# Side-chain edits in a minibinder against a Strongyloidea RWD domain protein

The target, an RWD domain protein from Strongyloidea: MDYREQQTQEIEALQAIYQEEEFTVICDEYPSISLRVNLKTNQENECDSDFEVALVIGLPENYPDVIPRISLEGIDHLFSEERIRKAVEMLENEASNNLGMVMVFSIVSALQEEMGALLAEKKKEAERKVEEEKEKAEAIARKKFEG

The starting binder, a helical design of 87 residues: MQELLYAYIREVGRFIRRVWREGRFEELLRKVEEVEKYMDLLEEKVREAIEIFKRFYREGNYSIAILVFKQIFMRVYRNAIIKLANQ

Modelled complex:
Amino acid sequence: MDYREQQTQEIEALQAIYQEEEFTVICDEYPSISLRVNLKTNQENECDSDFEVALVIGLPENYPDVIPRISLEGIDHLFSEERIRKAVEMLENEASNNLGMVMVFSIVSALQEEMGALLAEKKKEAERKVEEEKEKAEAIARKKFEG
Amino acid sequence: MQELLYAYIREVGRFIRRVWREGRFEELLRKVEEVEKYMDLLEEKVREAIEIFKRFYREGNYSIAILVFKQIFMRVYRNAIIKLANQ
């Protein structure tokens, strides 16, 4: 199977699926094709914890017989390096389950699910900080009264 | 609602991996033909995707056909969930 043709056809199909602001071809020259997919958390109810991430994918010469290079950008200020690495590993595992088939759409779908987990973690941390600050304020008020 | 969507995506993924592993690509076409039974209820984008799927399937480009297959079934599932919620 011709890797160049298969990668080119996948890019064309992805361009038909995504709007221009969602999908960018970074490099269109085989064997160094690379692309970016911009994703947002998408909930029925708007939330202060919502965030955006860029999925950056590099397609090796023999993709899809090997997994692509995968990285996440734009969330370093929201999540630890360890947590981001864990998310990337989960995407790499999904990619490994799709060897032989073009898989960018599947990786995006897996990221959308992982973003749900990341959002839930972010919400819990925000709630914990609010409760912690409330407890600090109560402790300060208690000391002033006792003092 | 998102949990149901993600469970559906995983089920579709398992089906596709089995089809790919076993070379049973005719099962993809059979599933798409079941959706075609409701053609008059489908969005135009879904109808277009079905034609694109069939083109790649006939050419033997099963990898790209599978990409389009996933798009079809994501759209169909979302629409079905929306309709059930409005009942």

The site spans a helical stretch of the target bearing Q9, E10, A13 and I17, a loop containing G100, M101 and V102, and another helical stretch from F105 to E113. The binder meets it mainly with helices 1 and 4.

All structures and binding outcomes here are computed, and none has been checked by experiment. Each mutant is made from, and compared with, the best design so far, called the parent.

## Q to F at position 71

Binder Q71, in helix 4, rests against target I17. Introducing F is predicted to raise binding greatly. The ring keeps I17 and reaches target F105, while binder K45, F56 and L67 also gain contacts. An aromatic face probably suits this nonpolar patch better than an amide does. This mutant becomes the parent.

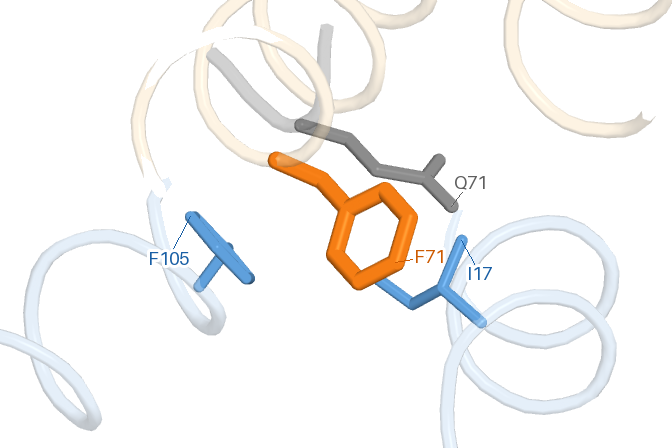
Q to F at position 71, with the old side chain in gray, the new one in orange and target I17 and F105 in blue. These views use one predicted model apiece and draw its polar contacts as dashes; only those that persist from model to model count as bonds in the text.

## L to Q at position 67

Binder L67, in helix 4, sits among target E10, L14, V102 and F105. By the model's reckoning, the Q mutant is a much weaker binder than the parent. It loses E10 and L14, and hydrogen bonds from binder S63 and K70 drop away. Burying a polar amide here is likely costly.

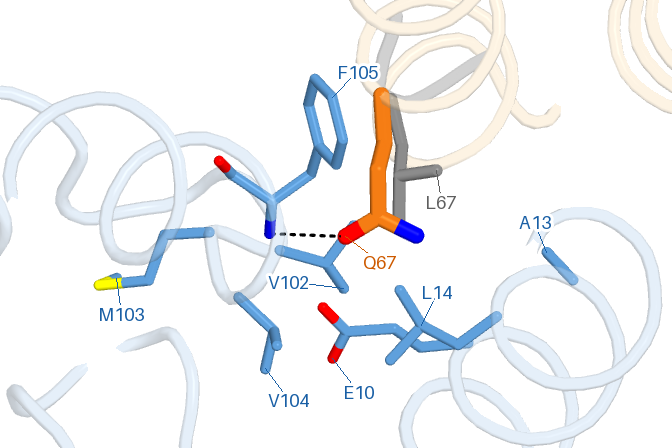
L to Q at position 67, among target E10, L14, V102 and F105.

## Y to W at position 6

In helix 1, binder Y6 lies against target Q112 and E113 and hydrogen-bonds to the Q112 backbone. The predicted effect of W on binding is neutral. It touches the same residues without the hydrogen bond, which suggests that the bond is dispensable. The parent keeps Y.

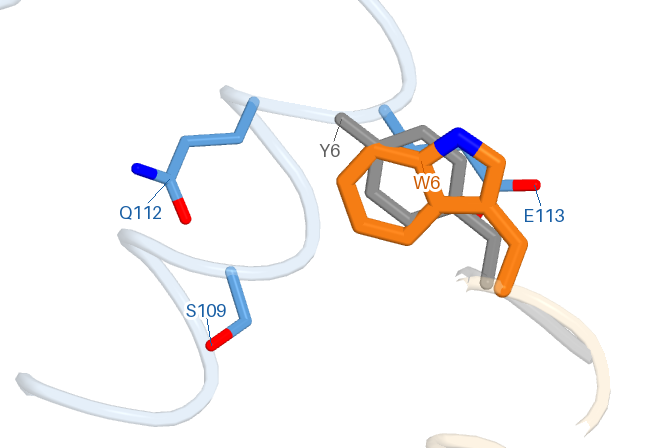
Y to W at position 6, beside target S109, Q112 and E113.

## L to W at position 67

A bulky ring replaces the binder leucine that touches target E10, L14, V102 and F105. As a variant of the parent, this is expected to be a far weaker binder. W trades target E10 and V102 for A13 and I17, and the contacts of binder K45 rearrange. The ring may be too large to sit where leucine does.

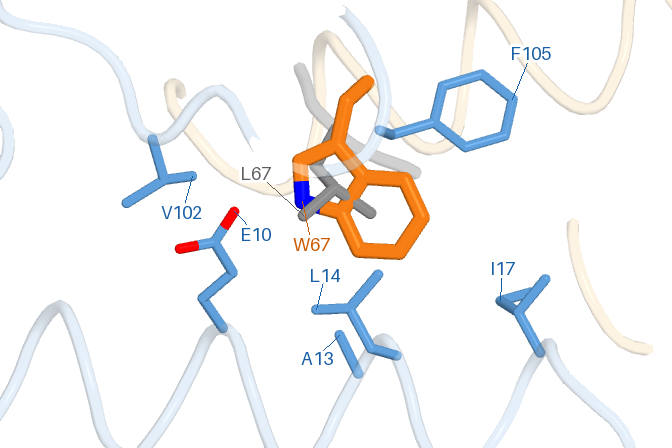
L to W at position 67, with target A13, L14, I17 and F105.

## I to Y at position 66

Binder I66, in helix 4, leans on target M101. In the prediction, Y makes for a much worse binder. It still touches M101, but binder I16 no longer does, and binder K70 loses its hydrogen bond to target N98. The larger side chain may disturb the fit around the target loop.

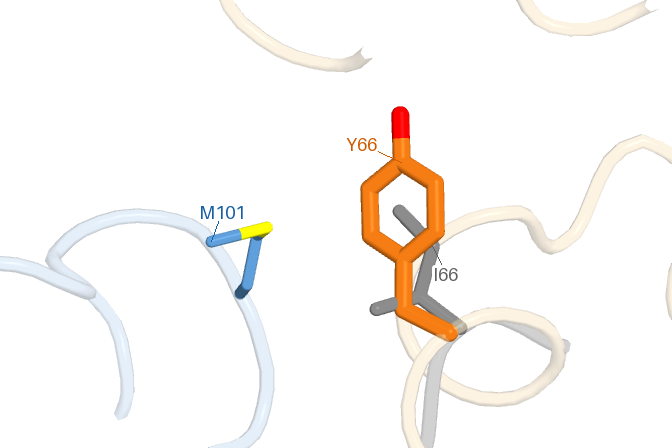
I to Y at position 66, next to target M101.

## K to L at position 70

Binder K70, in helix 4, lies along target F105 and hydrogen-bonds to N98 and S106. Relative to the parent, L greatly weakens the modelled association. Only the F105 contact survives. Leucine has no side-chain hydrogen-bond donor, which probably accounts for the loss.

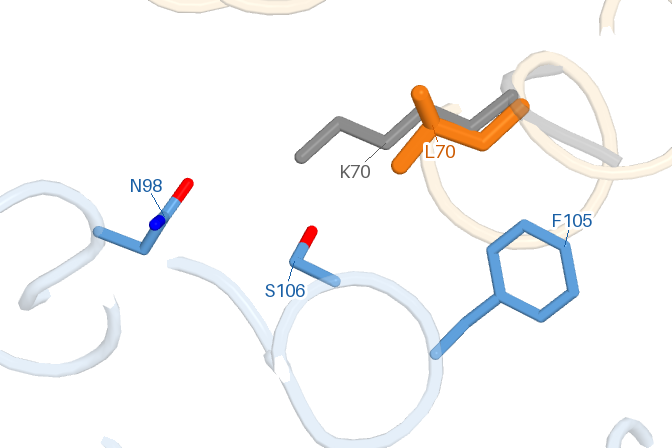
K to L at position 70, facing target N98, F105 and S106.

## L to I at position 67

This edit swaps binder L67, amid target E10, L14, V102 and F105, for its isomer. Introducing I is predicted to lower binding sharply. The side chain keeps E10 and V102 but misses L14 and F105. Isoleucine branches closer to the backbone, so shape seems to matter here as well as hydrophobicity.

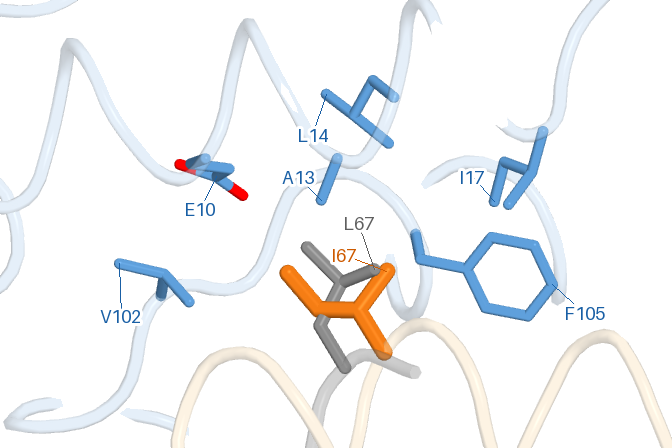
L to I at position 67, among target E10, L14, V102 and F105.

## K to W at position 70

The parent's K70 offers its amine to target N98 and S106 while touching F105. By the model's reckoning, the W mutant is a far weaker binder. The ring covers target F105, S106 and S109 but forms none of lysine's hydrogen bonds, and binder Y6 lets go of target Q112. As with leucine, packing apparently cannot replace the polar contacts.

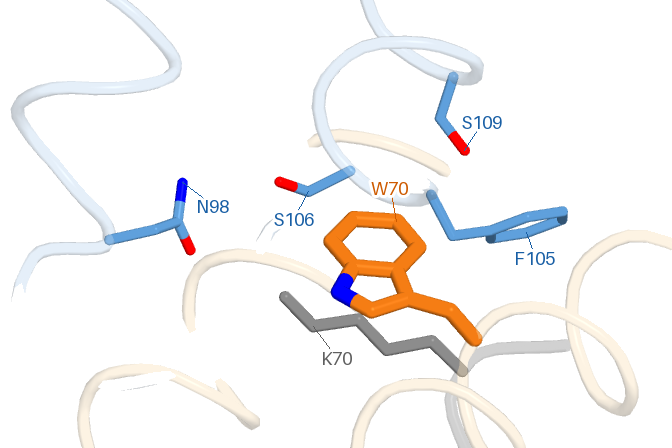
K to W at position 70, with target N98, F105, S106 and S109.

## S to L at position 63

Early in helix 4, binder S63 hydrogen-bonds to target Q6 and the backbone of V102. The computed effect of L on binding is strongly negative. The mutant cannot be placed reliably on the target, so it offers no contacts to interpret. One possibility is that leucine leaves the target's polar groups without a partner.

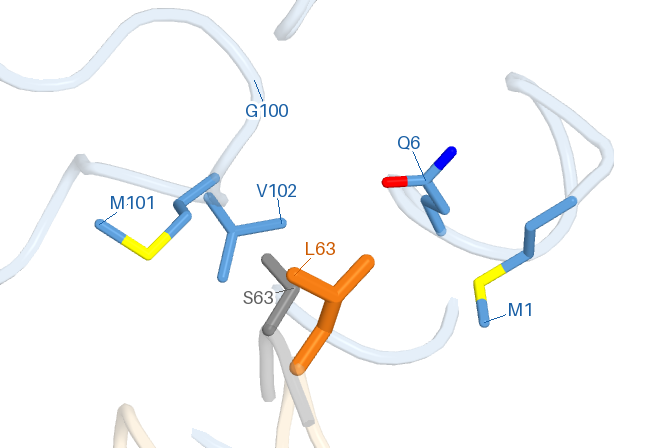
S to L at position 63, near target Q6, G100, M101 and V102.

## I to L at position 64

Binder I64, in helix 4, nestles against target Q9, E10 and V102. The L mutant is predicted to be a weaker binder than its parent. Leucine touches the same residues, although binder F56 parts from target Q9. The contacts do not clearly explain the decline.

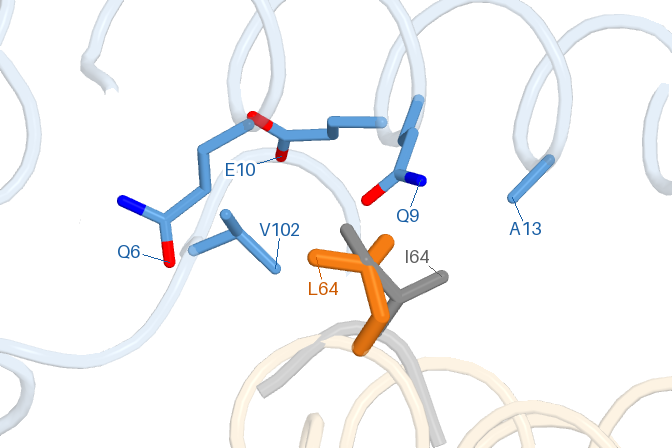
I to L at position 64, against target Q9, E10 and V102.

## S to N at position 63

An amide replaces the binder hydroxyl that bonds to target Q6 and the V102 backbone. In the model, N makes for an essentially unchanged binder. It keeps those bonds, adds another to the target G100 backbone, and touches M101 and V102. Binder I16, I66 and L67 lose some packing, which may cancel the gain. The parent keeps S.

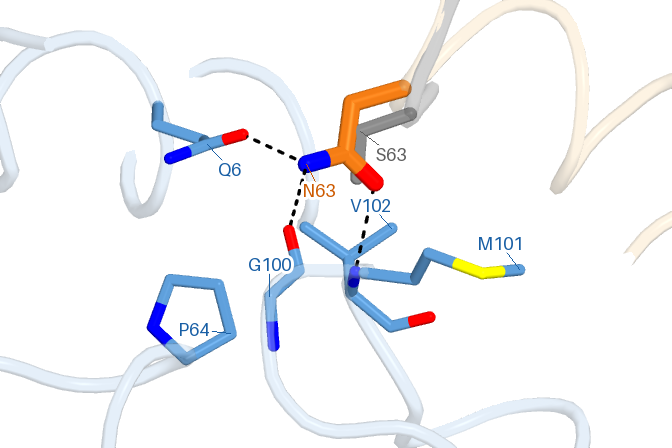
S to N at position 63, near target Q6, G100, M101 and V102.

## F to L at position 71

Binder F71 spans target I17 and F105. Relative to the parent, L greatly weakens the predicted association. It still reaches both residues, but binder K45 loses its hydrogen bond to the backbone of target A16. Leucine probably fills the space less well than the flat ring.

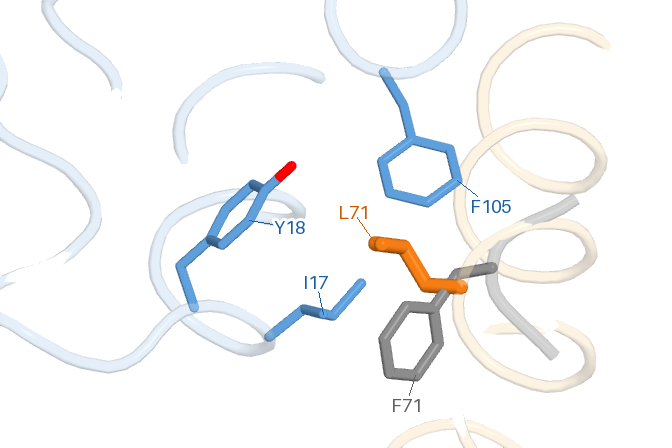
F to L at position 71, beside target I17, Y18 and F105.

## E to K at position 59

Binder E59, in helix 3, only grazes target Q9. Introducing K is expected to leave binding about as it is. Lysine is just as loosely engaged, so charge seems to matter little at this peripheral spot. The edit is not carried forward.

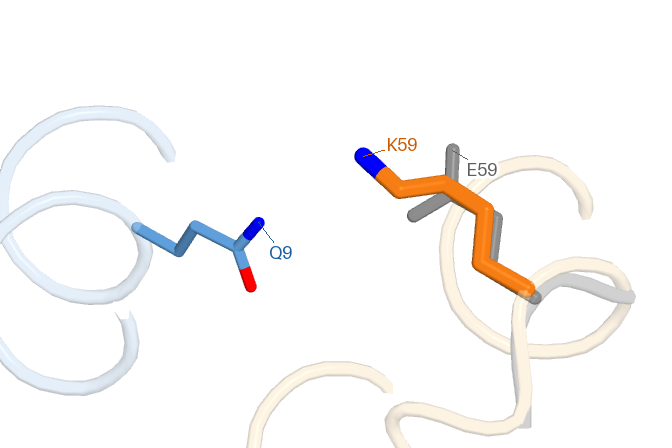
E to K at position 59, near target Q9.

## I to R at position 9

Binder I9, in helix 1, has no consistent contact with the target. By the model's reckoning, the R mutant is a stronger binder than the parent. Arginine forms salt bridges with target E94 and E113 and lies across S109 and A110. Reaching these acidic residues apparently outweighs the contacts lost between binder Y6 and target Q112 and between binder M74 and target F105. This mutant, which also carries F71, becomes the parent.

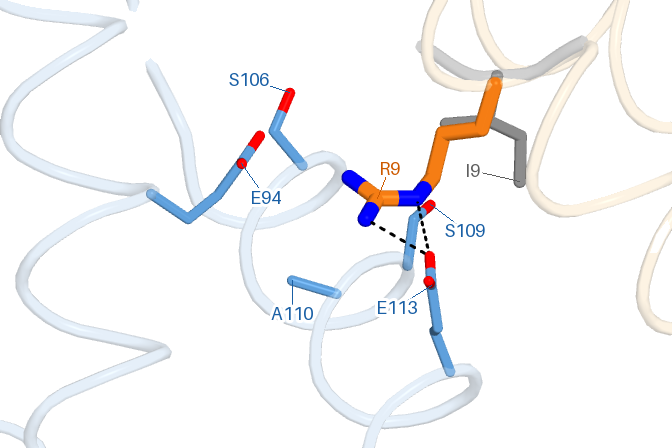
I to R at position 9, with target E94, S109, A110 and E113.

## F to D at position 71

A small acid replaces the binder ring that meets target I17 and F105. The predicted effect on binding is negative. D still touches both, and binder R75 gains a hydrogen bond to the target I17 backbone, while binder K45 loses its packing there. A carboxylate is likely a poor substitute for a broad nonpolar face.

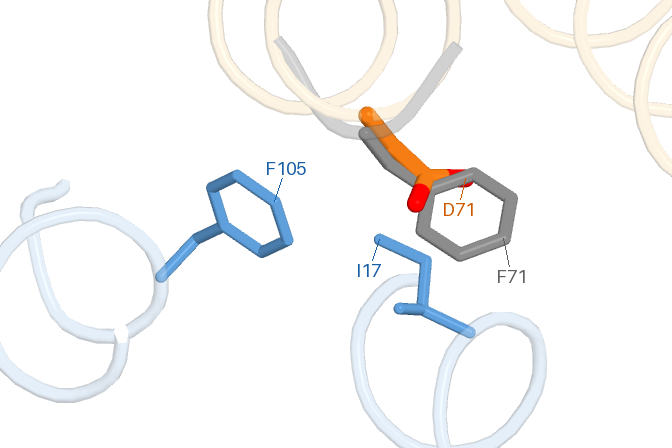
F to D at position 71, beside target I17 and F105.

## F to Y at position 56

Binder F56, in helix 3, rests on target Q9. The Y mutant is modelled as an about equally effective binder. The contact persists, and the added hydroxyl appears to find no partner on the target. The parent keeps F.

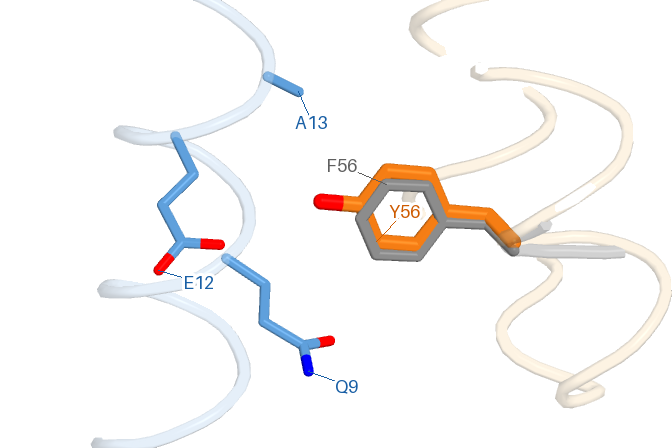
F to Y at position 56, near target Q9, E12 and A13.

## F to I at position 71

Here binder F71, against target I17 and F105, gives way to a branched aliphatic residue. In the prediction, I makes for a worse binder. Its own partners are unchanged, but binder K45, F56 and L67 lose their packing with target I17, Q9 and L14, respectively. The ring may help to seat the surrounding interface.

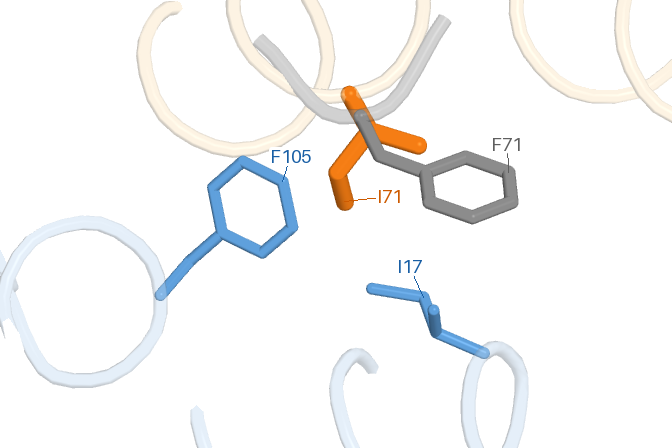
F to I at position 71, beside target I17 and F105.

## The best design and what the target wants

The best design combines Q to F at position 71 with I to R at position 9. It is predicted to bind far better than the start, and its interface is modelled with confidence.

Its sequence: MQELLYAYRREVGRFIRRVWREGRFEELLRKVEEVEKYMDLLEEKVREAIEIFKRFYREGNYSIAILVFKFIFMRVYRNAIIKLANQ

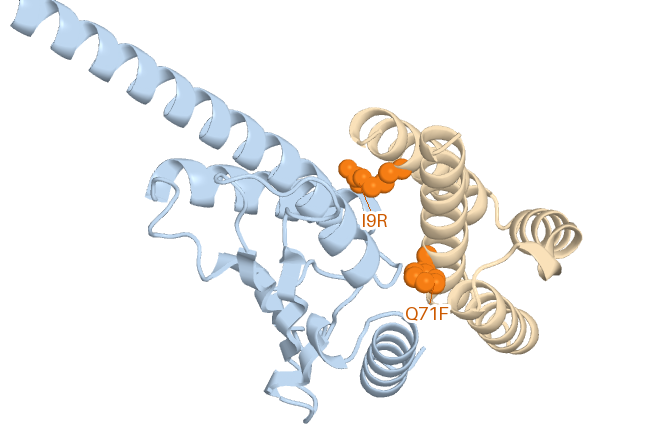
The whole final complex, with the target in pale blue, the binder in pale orange and the changed side chains, R9 and F71, as orange spheres.

The predictions favor a closely fitted nonpolar core on binder helix 4. Position 71 does best with F against target I17 and F105, ahead of Q, L, D and I. Position 67 prefers L, which reaches target E10, L14, V102 and F105 together, over a polar, bulkier or differently branched residue. Isoleucine is favored over L at position 64 and over Y at position 66, where it joins binder I16 and W20 around target M101.

Around that core, the predictions favor matched polar groups on the binder: K at position 70 for target N98 and S106, a small hydrogen-bonding S or N at position 63 for the target loop's backbone, and R at position 9 for target E94 and E113, alongside binder R10. Binder positions 6 and 56 tolerate the aromatic swaps tried, and position 59 tolerates a charge reversal, all without predicted gain. The edits to avoid are those that replace the hydrogen-bonding residues at positions 63 and 70 with hydrophobic ones, or that depart from the favored shapes in the core, even by as little as exchanging leucine and isoleucine.